# Tuning a minibinder against a pentatricopeptide repeat protein

The target, a pentatricopeptide repeat-containing protein from Mesangiospermae, or possibly one domain of it: MDRSGINADVAVYNALISAFCKVNKFQNVYRVISEMKSKGVTPNARTCNIILNSLIGCEETDEAFRVFRSMISICEPDTDTYTMMIKMFCERGELKMALKVWKFMKRKQFVPSMHTMSVLVNGLCHKADVSKACEIMEEMIEKGIRPPRETFGKLRQLLMKEGRKDVLEFLQEKMNLLVKEPWCD

The starting design, a 66-residue minibinder: SPEERLRRMTYKMVDIVLDLISDPEEIREQHRELARTLKEEGGGAFDPAAFERIFWEAYRELKAQR

Structure prediction before any mutation:
């Protein structure tokens, strides 16, 4: 939608970047970013997310991480940026890296969304890291965020399989104390 | 106006494209990809014919200045 002209230059650059991404001409993407900076136009979170989403979609995940690292000091990542990176590392089976991104996100004082936390819990459950999944689930509940039913269900099944009804009851009791619809679905 | 805004954006786009690309065939390809991207983002509000006319008008004008 029309902006008062304040962000017109960023929107123009983002359109060019998106067009180059669609034809996988990433060298031109990086040249456009260089041009942005030389003209005093700061890339924004959307700029970063366009590039990362395209690279991840092309399975260029090593390059996506390099771009993430290089752009983190130039533009402020948003929640979608961190969620994308966490999901990427979970799908690669690299839970250590997913947790590092999670920790960095929290150190930057971003408030993780239900979606971000659910992505991480789902990834931990997929790899049967029950201890860490419970830790993140407990944090979600303590922040007043009701876990999605599917995400909690996955963790419940793993806890039952491991004979940890005590942990399941603990989490259930914490969840019962939640204010109804604190962060509506 | 909507046409004035499109003209302003398109001139900026062509100015940037000419800074990055010298090959006329690559510029034609980029015009096609930009039109597709803008159509996807703007939907029915995007006027492809106006964009094409303004794009090549800007190309001729800005290239002549270079």
């Amino acid at each position: 939608m029309d902006r008062s002209g304040i962000n017109a230059d960023v929107a123009v650059y983002n359109a060019l970047i998106s067009a180059f991404c669609k034809v996988n001409k990433f060298q031109n993407v990086y040249r456009v970013i260089s041009e942005m900076k030389s003209k005093g136009v700061t890339p924004n979170a959307r700029t970063c997310n366009i590039i990362l989403n395209s690279l991840i979609g092309c399975e260029e995940t090593d390059e996506a991480f390099r771009v993430f690292r290089s752009m983190i000091s130039i533009c402020e990542p948003d929640t979608d940026t961190y969620t994308m990176m966490i999901k990427m590392f979970c799908e690669r089976g690299e839970l250590k890296m997913a947790l590092k991104v999670w920790k960095f996100m929290k150190r930057k004082q971003f408030v993780p969304s239900m979606h971000t936390m659910s992505v991480l819990v789902n990834g931990l459950c997929h790899k049967a890291d029950v201890s860490k999944a419970c830790e993140i689930m407990e944090e979600m509940i303590e922040k007043g965020i009701r876990p999605p039913r599917e995400t909690f269900g996955k963790l419940r099944q793993l806890l039952m399989k491991e004979g940890r009804k005590d942990v399941l009851e603990f989490l259930q009791e914490k969840m019962n104390l939640l204010v109804k619809e604190p962060w509506c679905d | 106006s909507p046409e004035e805004r499109l003209r302003r954006m398109t001139y900026k786009m062509v100015d940037i494209v000419l800074d990055l690309i010298s090959d006329p065939e690559e510029i034609r390809e980029q015009h096609r990809e930009l039109a597709r991207t803008l159509k996807e983002e703007g939907g029915g509000a995007f006027d492809p014919a106006a964009f094409e006319r303004i794009f090549w008008e800007a190309y001729r004008e800005l290239k002549a200045q270079r």

The site is mostly helical. Target residues V12, Y13, A15, L16, A19, F20 and V23 form a largely nonpolar surface, accompanied by the charged D9, K22, K25, R31, E35 and R46. The binder meets it with helix 1, helix 2 and the loop between them.

Every structure and outcome here is computed, with predicted interface scores standing in for measured affinities. Each variant is compared with the parent, the best design up to that point. Mutations always refer to the binder.

## E33D

E33, on helix 2, rests against target V23. Changing it to aspartate is predicted to weaken binding, and the variant has no reliable pose. Aspartate keeps the charge but is one methylene shorter, so it may hold its carboxylate uncomfortably close to the nonpolar surface.

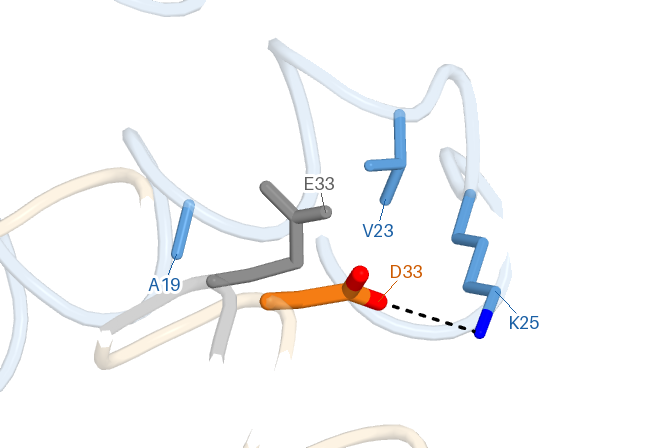
Close-up of E33D near target A19, V23 and K25, with the old side chain in gray, the new one in orange and target residues in blue. These views use one predicted model apiece and draw its polar contacts as dashes; only those that persist from model to model count as bonds in the text.

## I16V and V17I

On helix 1, I16 lies against target Y13 and L16, while V17 only grazes target L16. Together, the mutations give a predicted gain, and the variant becomes the parent.

V16 keeps the old contacts, I17 settles against target L16, and binder T37 gains a hydrogen bond to target K22. Moving a methyl group's worth of bulk between neighbors may improve the fit, though neither mutation is tested alone.

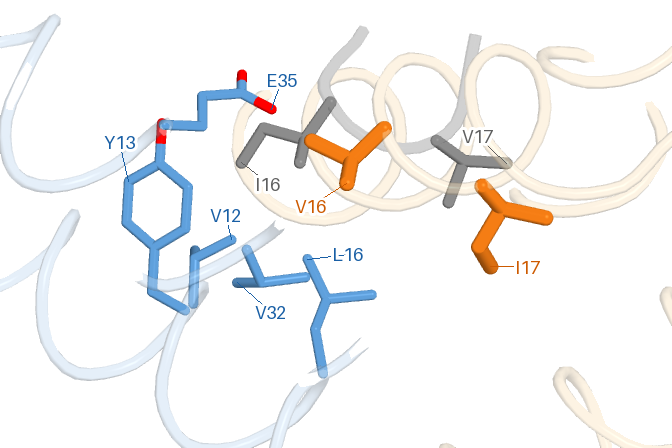
I16V and V17I with target V12, Y13, L16, V32 and E35.

## M13I

In the new parent, M13 on helix 1 touches target V12 and L16. With isoleucine here, predicted affinity falls sharply. I13 still meets V12 but loses L16. Both side chains are hydrophobic, so the likely issue is shape: long, flexible methionine can reach where a branched residue cannot.

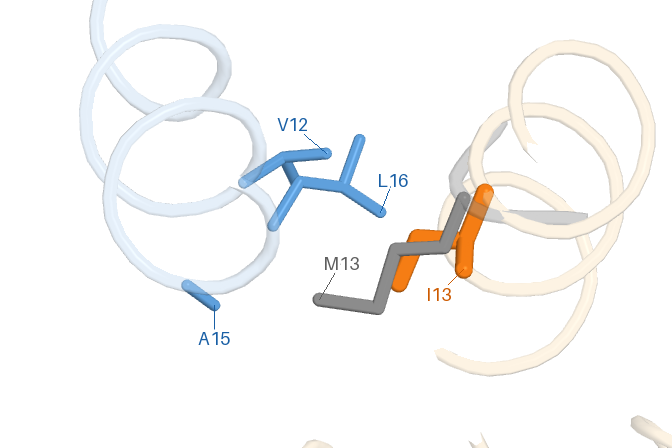
M13I beside target V12, A15 and L16.

## M13N, L20V and Q30F

Besides M13, which spans target V12 and L16, this variant changes L20, which touches target F20 and R31 from helix 1, and Q30, which meets target F20 from helix 2. It is far inferior by the score and has no dependable pose.

Asparagine brings a polar group to a greasy patch, valine shortens a contact, and phenylalanine may crowd the target's ring. Any of these could be responsible.

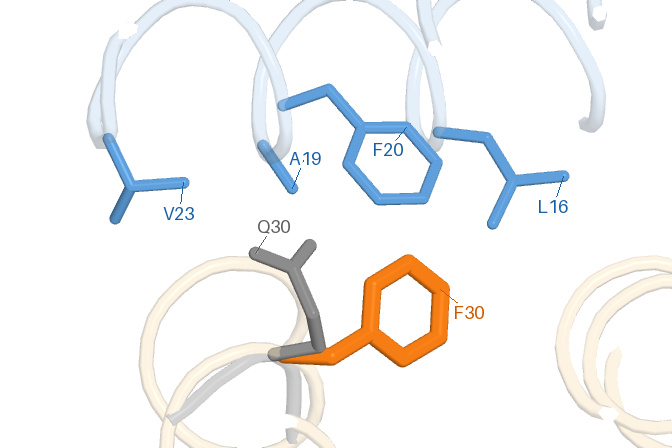
Q30F, with the variant laid onto the earlier design's pose, near target L16, A19, F20 and V23.

## L20Y

Here only L20, the leucine against target F20 and R31, changes. The result is a large predicted loss, with no trustworthy placement of the binder. Tyrosine can pair well with both aromatic rings and arginine, but its rigid ring may not fit the space that leucine occupies.

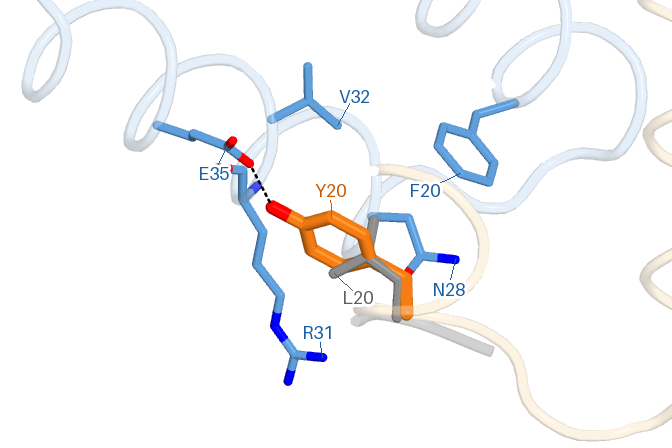
L20Y among target F20, N28, R31, V32 and E35.

## L20W and E26P

Tryptophan now replaces L20 beside target F20 and R31, while proline replaces E26, a helix 2 residue that forms a salt bridge with target K25. The pair badly underperforms in silico and leaves the pose uncertain.

Crowding at position 20 would agree with the tyrosine result. However, proline also removes the charge needed for the salt bridge and constrains the backbone, so the cause stays open.

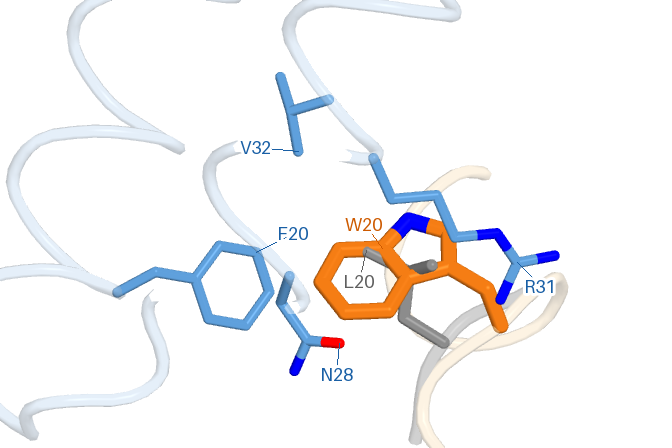
L20W, with the variant laid onto the earlier design's pose, near target F20, N28, R31 and V32.

## E29R and E33D

Both glutamates lie on helix 2, with E29 touching target V23 and E33 touching target A19 and V23. Mutating them together is predicted to weaken binding greatly, and no convincing complex emerges. E33D was already unfavorable in the starting design, and arginine may add repulsion from target K22 and K25.

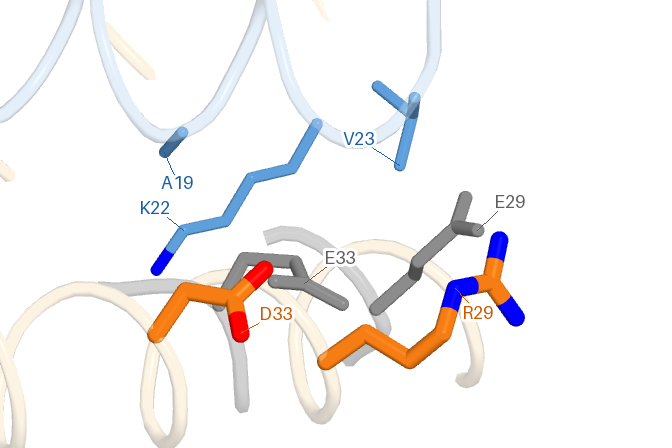
E29R and E33D near target A19, K22 and V23.

## L34M and E41L

On helix 2, L34 covers target A15, L16 and A19, and E41 forms a salt bridge with target R46. Predicted affinity falls steeply with these mutations, and the binder has no well-defined position.

Leucine cannot replace the charge pairing at 41, and methionine may cover the nonpolar patch less snugly. Their separate costs are unknown.

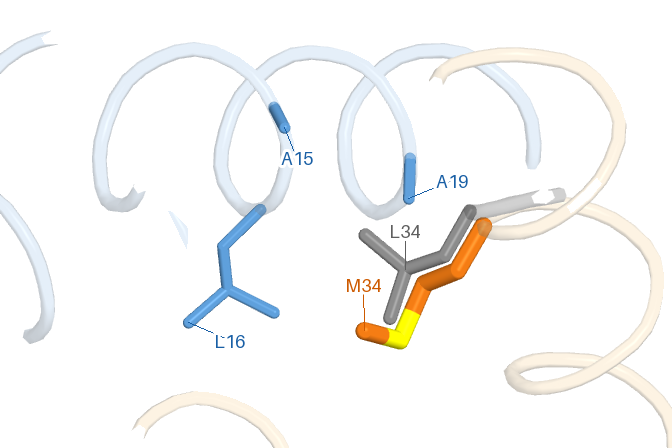
L34M over target A15, L16 and A19.

## M13L and I21L

M13 contacts target V12 and L16, while I21, in the loop, contacts target F20. The variant with leucine at both positions is inferior by the score.

L21 keeps F20, but L13 touches only V12, and binder E29 loses target V23. The missing L16 contact echoes M13I, which makes position 13 the likelier culprit without proving it.

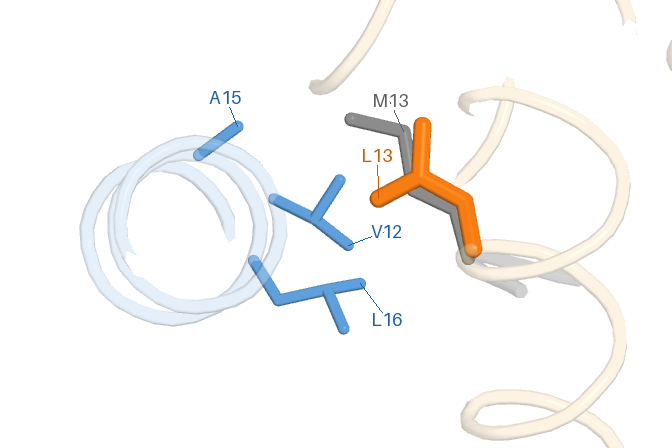
M13L beside target V12, A15 and L16.

## L34I

This mutation swaps L34, seated on target A15, L16 and A19, for its isomer. It brings a large predicted loss and no credible pose. Isoleucine branches closer to the backbone, which may spoil the fit in this particular parent.

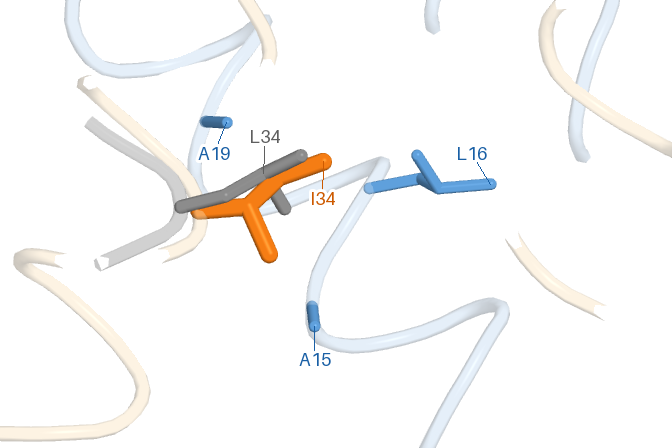
L34I facing target A15, L16 and A19.

## K12M and T37D

K12, on helix 1, leans on target V12. T37, on helix 2, touches target A15 and hydrogen bonds to target K22. The double mutant underperforms heavily in silico, and its pose is unresolved.

Aspartate might seem a good partner for K22, but it also places a charge beside nonpolar A15, where shedding water would be costly. The loss of lysine at 12 could matter too.

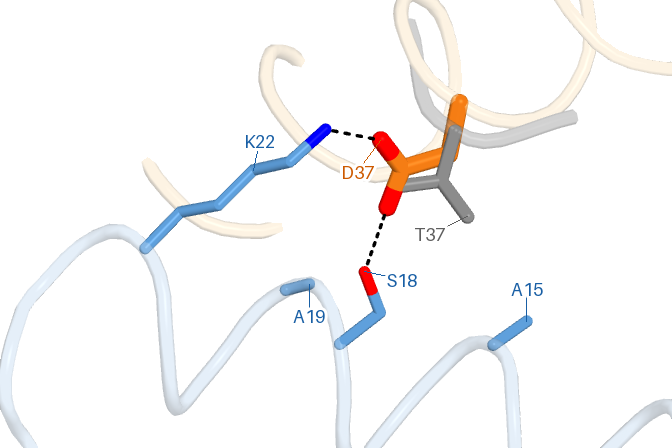
T37D near target A15, S18, A19 and K22.

## Q30I

Q30 presents a polar side chain to target F20. Replacing it with isoleucine is predicted to strengthen binding, so this variant becomes the parent.

I30 touches target A19 as well as F20. A compact hydrocarbon probably suits this surface better than an amide, which needs hydrogen bonding partners. The gain comes even though binder T37 loses its hydrogen bond to target K22.

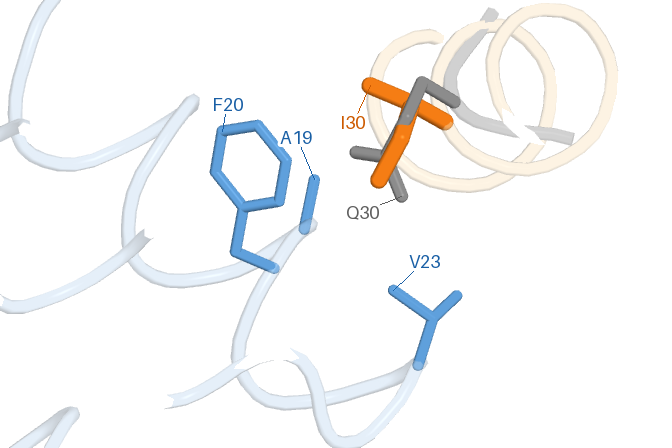
Q30I with target A19, F20 and V23.

## D19N and L34I

D19, on helix 1, makes a backbone hydrogen bond to target R31 and sits near the like-charged target E35. L34 still covers target A15, L16 and A19. With both mutated, predicted affinity is essentially unchanged, and the parent stays.

N19 only brushes R31 and E35, and I34 makes just glancing contact with its patch. L34I was very costly before, so perhaps relief of charge repulsion offsets it, or I30 makes the interface more tolerant. This variant cannot distinguish the two.

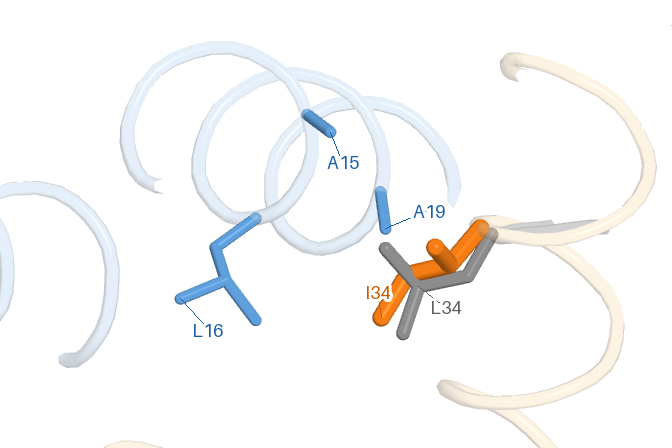
L34I near target A15, L16 and A19.

## M9F and I30K

M9, on helix 1, touches target V12, and I30 lies against target A19 and F20. This combination is far inferior by the score, with no reliable binding arrangement.

Lysine puts a charge where isoleucine was favored, and close to target K25. That is a plausible cause, although the bulky ring at position 9 may contribute.

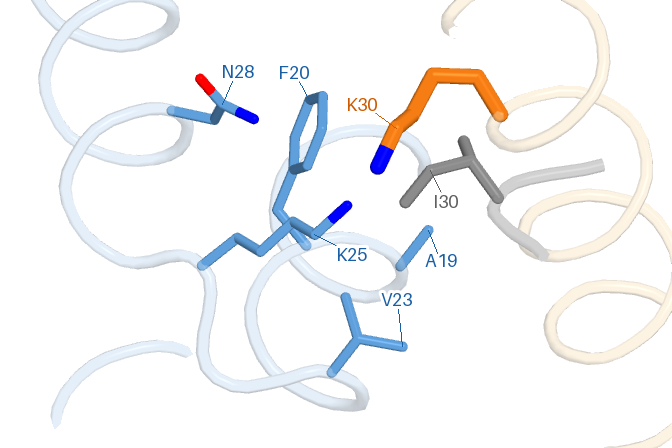
I30K near target A19, F20, V23, K25 and N28.

## I17L, I21L and T37V

In the parent, I17 touches target L16, I21 just skims target F20 and N28, and T37 rests on target A15. The triple mutant outperforms it in silico and becomes the new parent.

L17 reaches both L16 and F20, L21 sits more firmly on F20, and V37 meets A15 and S18. Binder K12 also gains contact with target D9. Valine replaces a hydroxyl that had already lost its bond to target K22. Broader nonpolar contact probably explains the gain, but no single mutation can claim it.

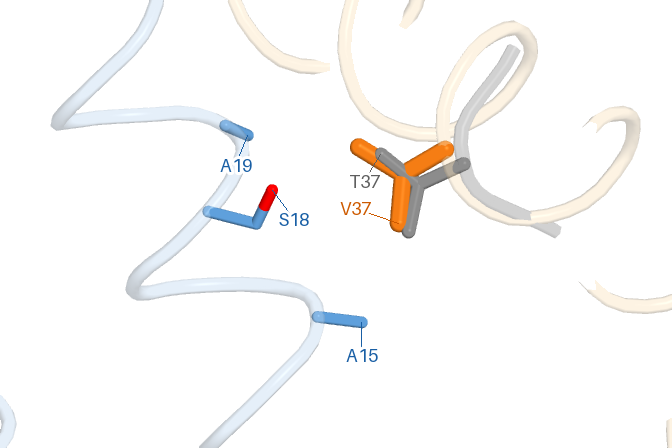
T37V with target A15, S18 and A19.

## E33A

E33 lies across target A19 and V23. Trimming it to alanine leaves predicted binding about level, and the parent is retained.

A33 keeps only A19. Elsewhere, binder R36 gains target K22 and binder V37 gains target A19, while binder K12 loses target D9 and binder M13 loses target V12. These shifts may cancel. The result also suggests that E33D suffered from a poorly placed charge more than from a shorter side chain, although the parents differ.

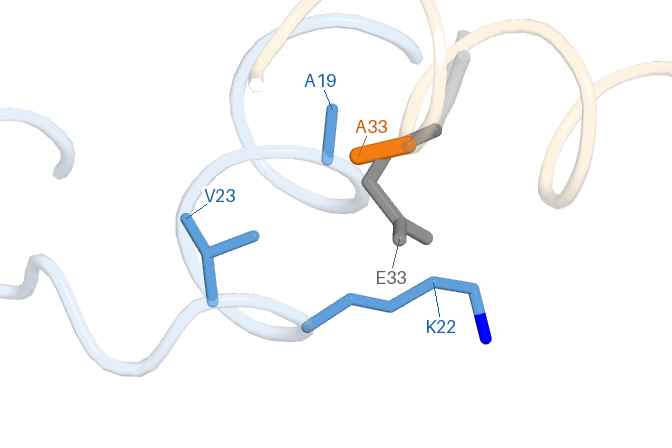
E33A near target A19, K22 and V23.

## The final design

The best design comes from the I17L, I21L and T37V variant: SPEERLRRMTYKMVDVLLDLLSDPEEIREIHRELARVLKEEGGGAFDPAAFERIFWEAYRELKAQR

Relative to the start, it carries I16V, V17L, I21L, Q30I and T37V. It is far superior by the score, and its interface is predicted with confidence.

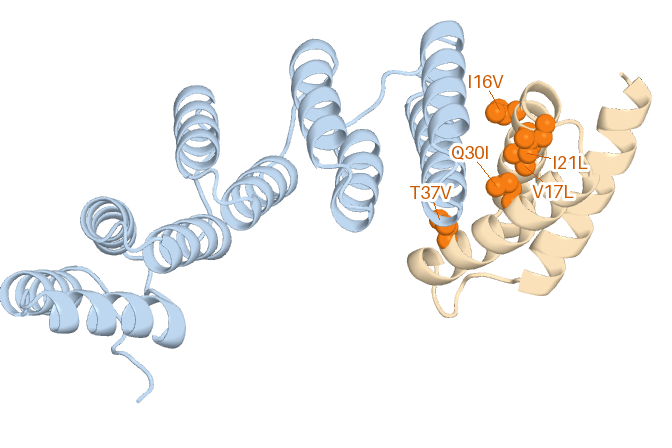
The whole final complex, with the target in pale blue, the binder in pale orange and side chains that differ from the start as orange spheres.

## What this target wants

The predictions favor well-fitted aliphatic side chains over the target's nonpolar face. Target F20 is surrounded by binder L17, L20, L21 and I30, while target L16 is covered by binder M13, V16, L17 and L34. Binder M9 and V37 extend this surface to target V12 and A15.

The clearest single-mutation evidence favors methionine over isoleucine at binder position 13, leucine over tyrosine at 20, and isoleucine over glutamine at 30. Leucine is the safer choice at 34, though the cost of isoleucine there appears to depend on context. Position 33 tolerates glutamate or alanine. Support for V16, L17, L21 and V37 comes only from combinations.

Around the edge, the modelled complex pairs binder K12 with target D9, binder E26 with target K25, and binder E41 with target R46. Keeping these charges is prudent, though none was tested alone.

The predictions argue against shorter or branched residues at binder position 13, aromatic rings at 20 and aspartate at 33. More tentatively, they disfavor new charges at 30 and 37 and a positive charge at 29. On this surface, even one hydrophobic side chain is not a safe substitute for another unless its shape fits.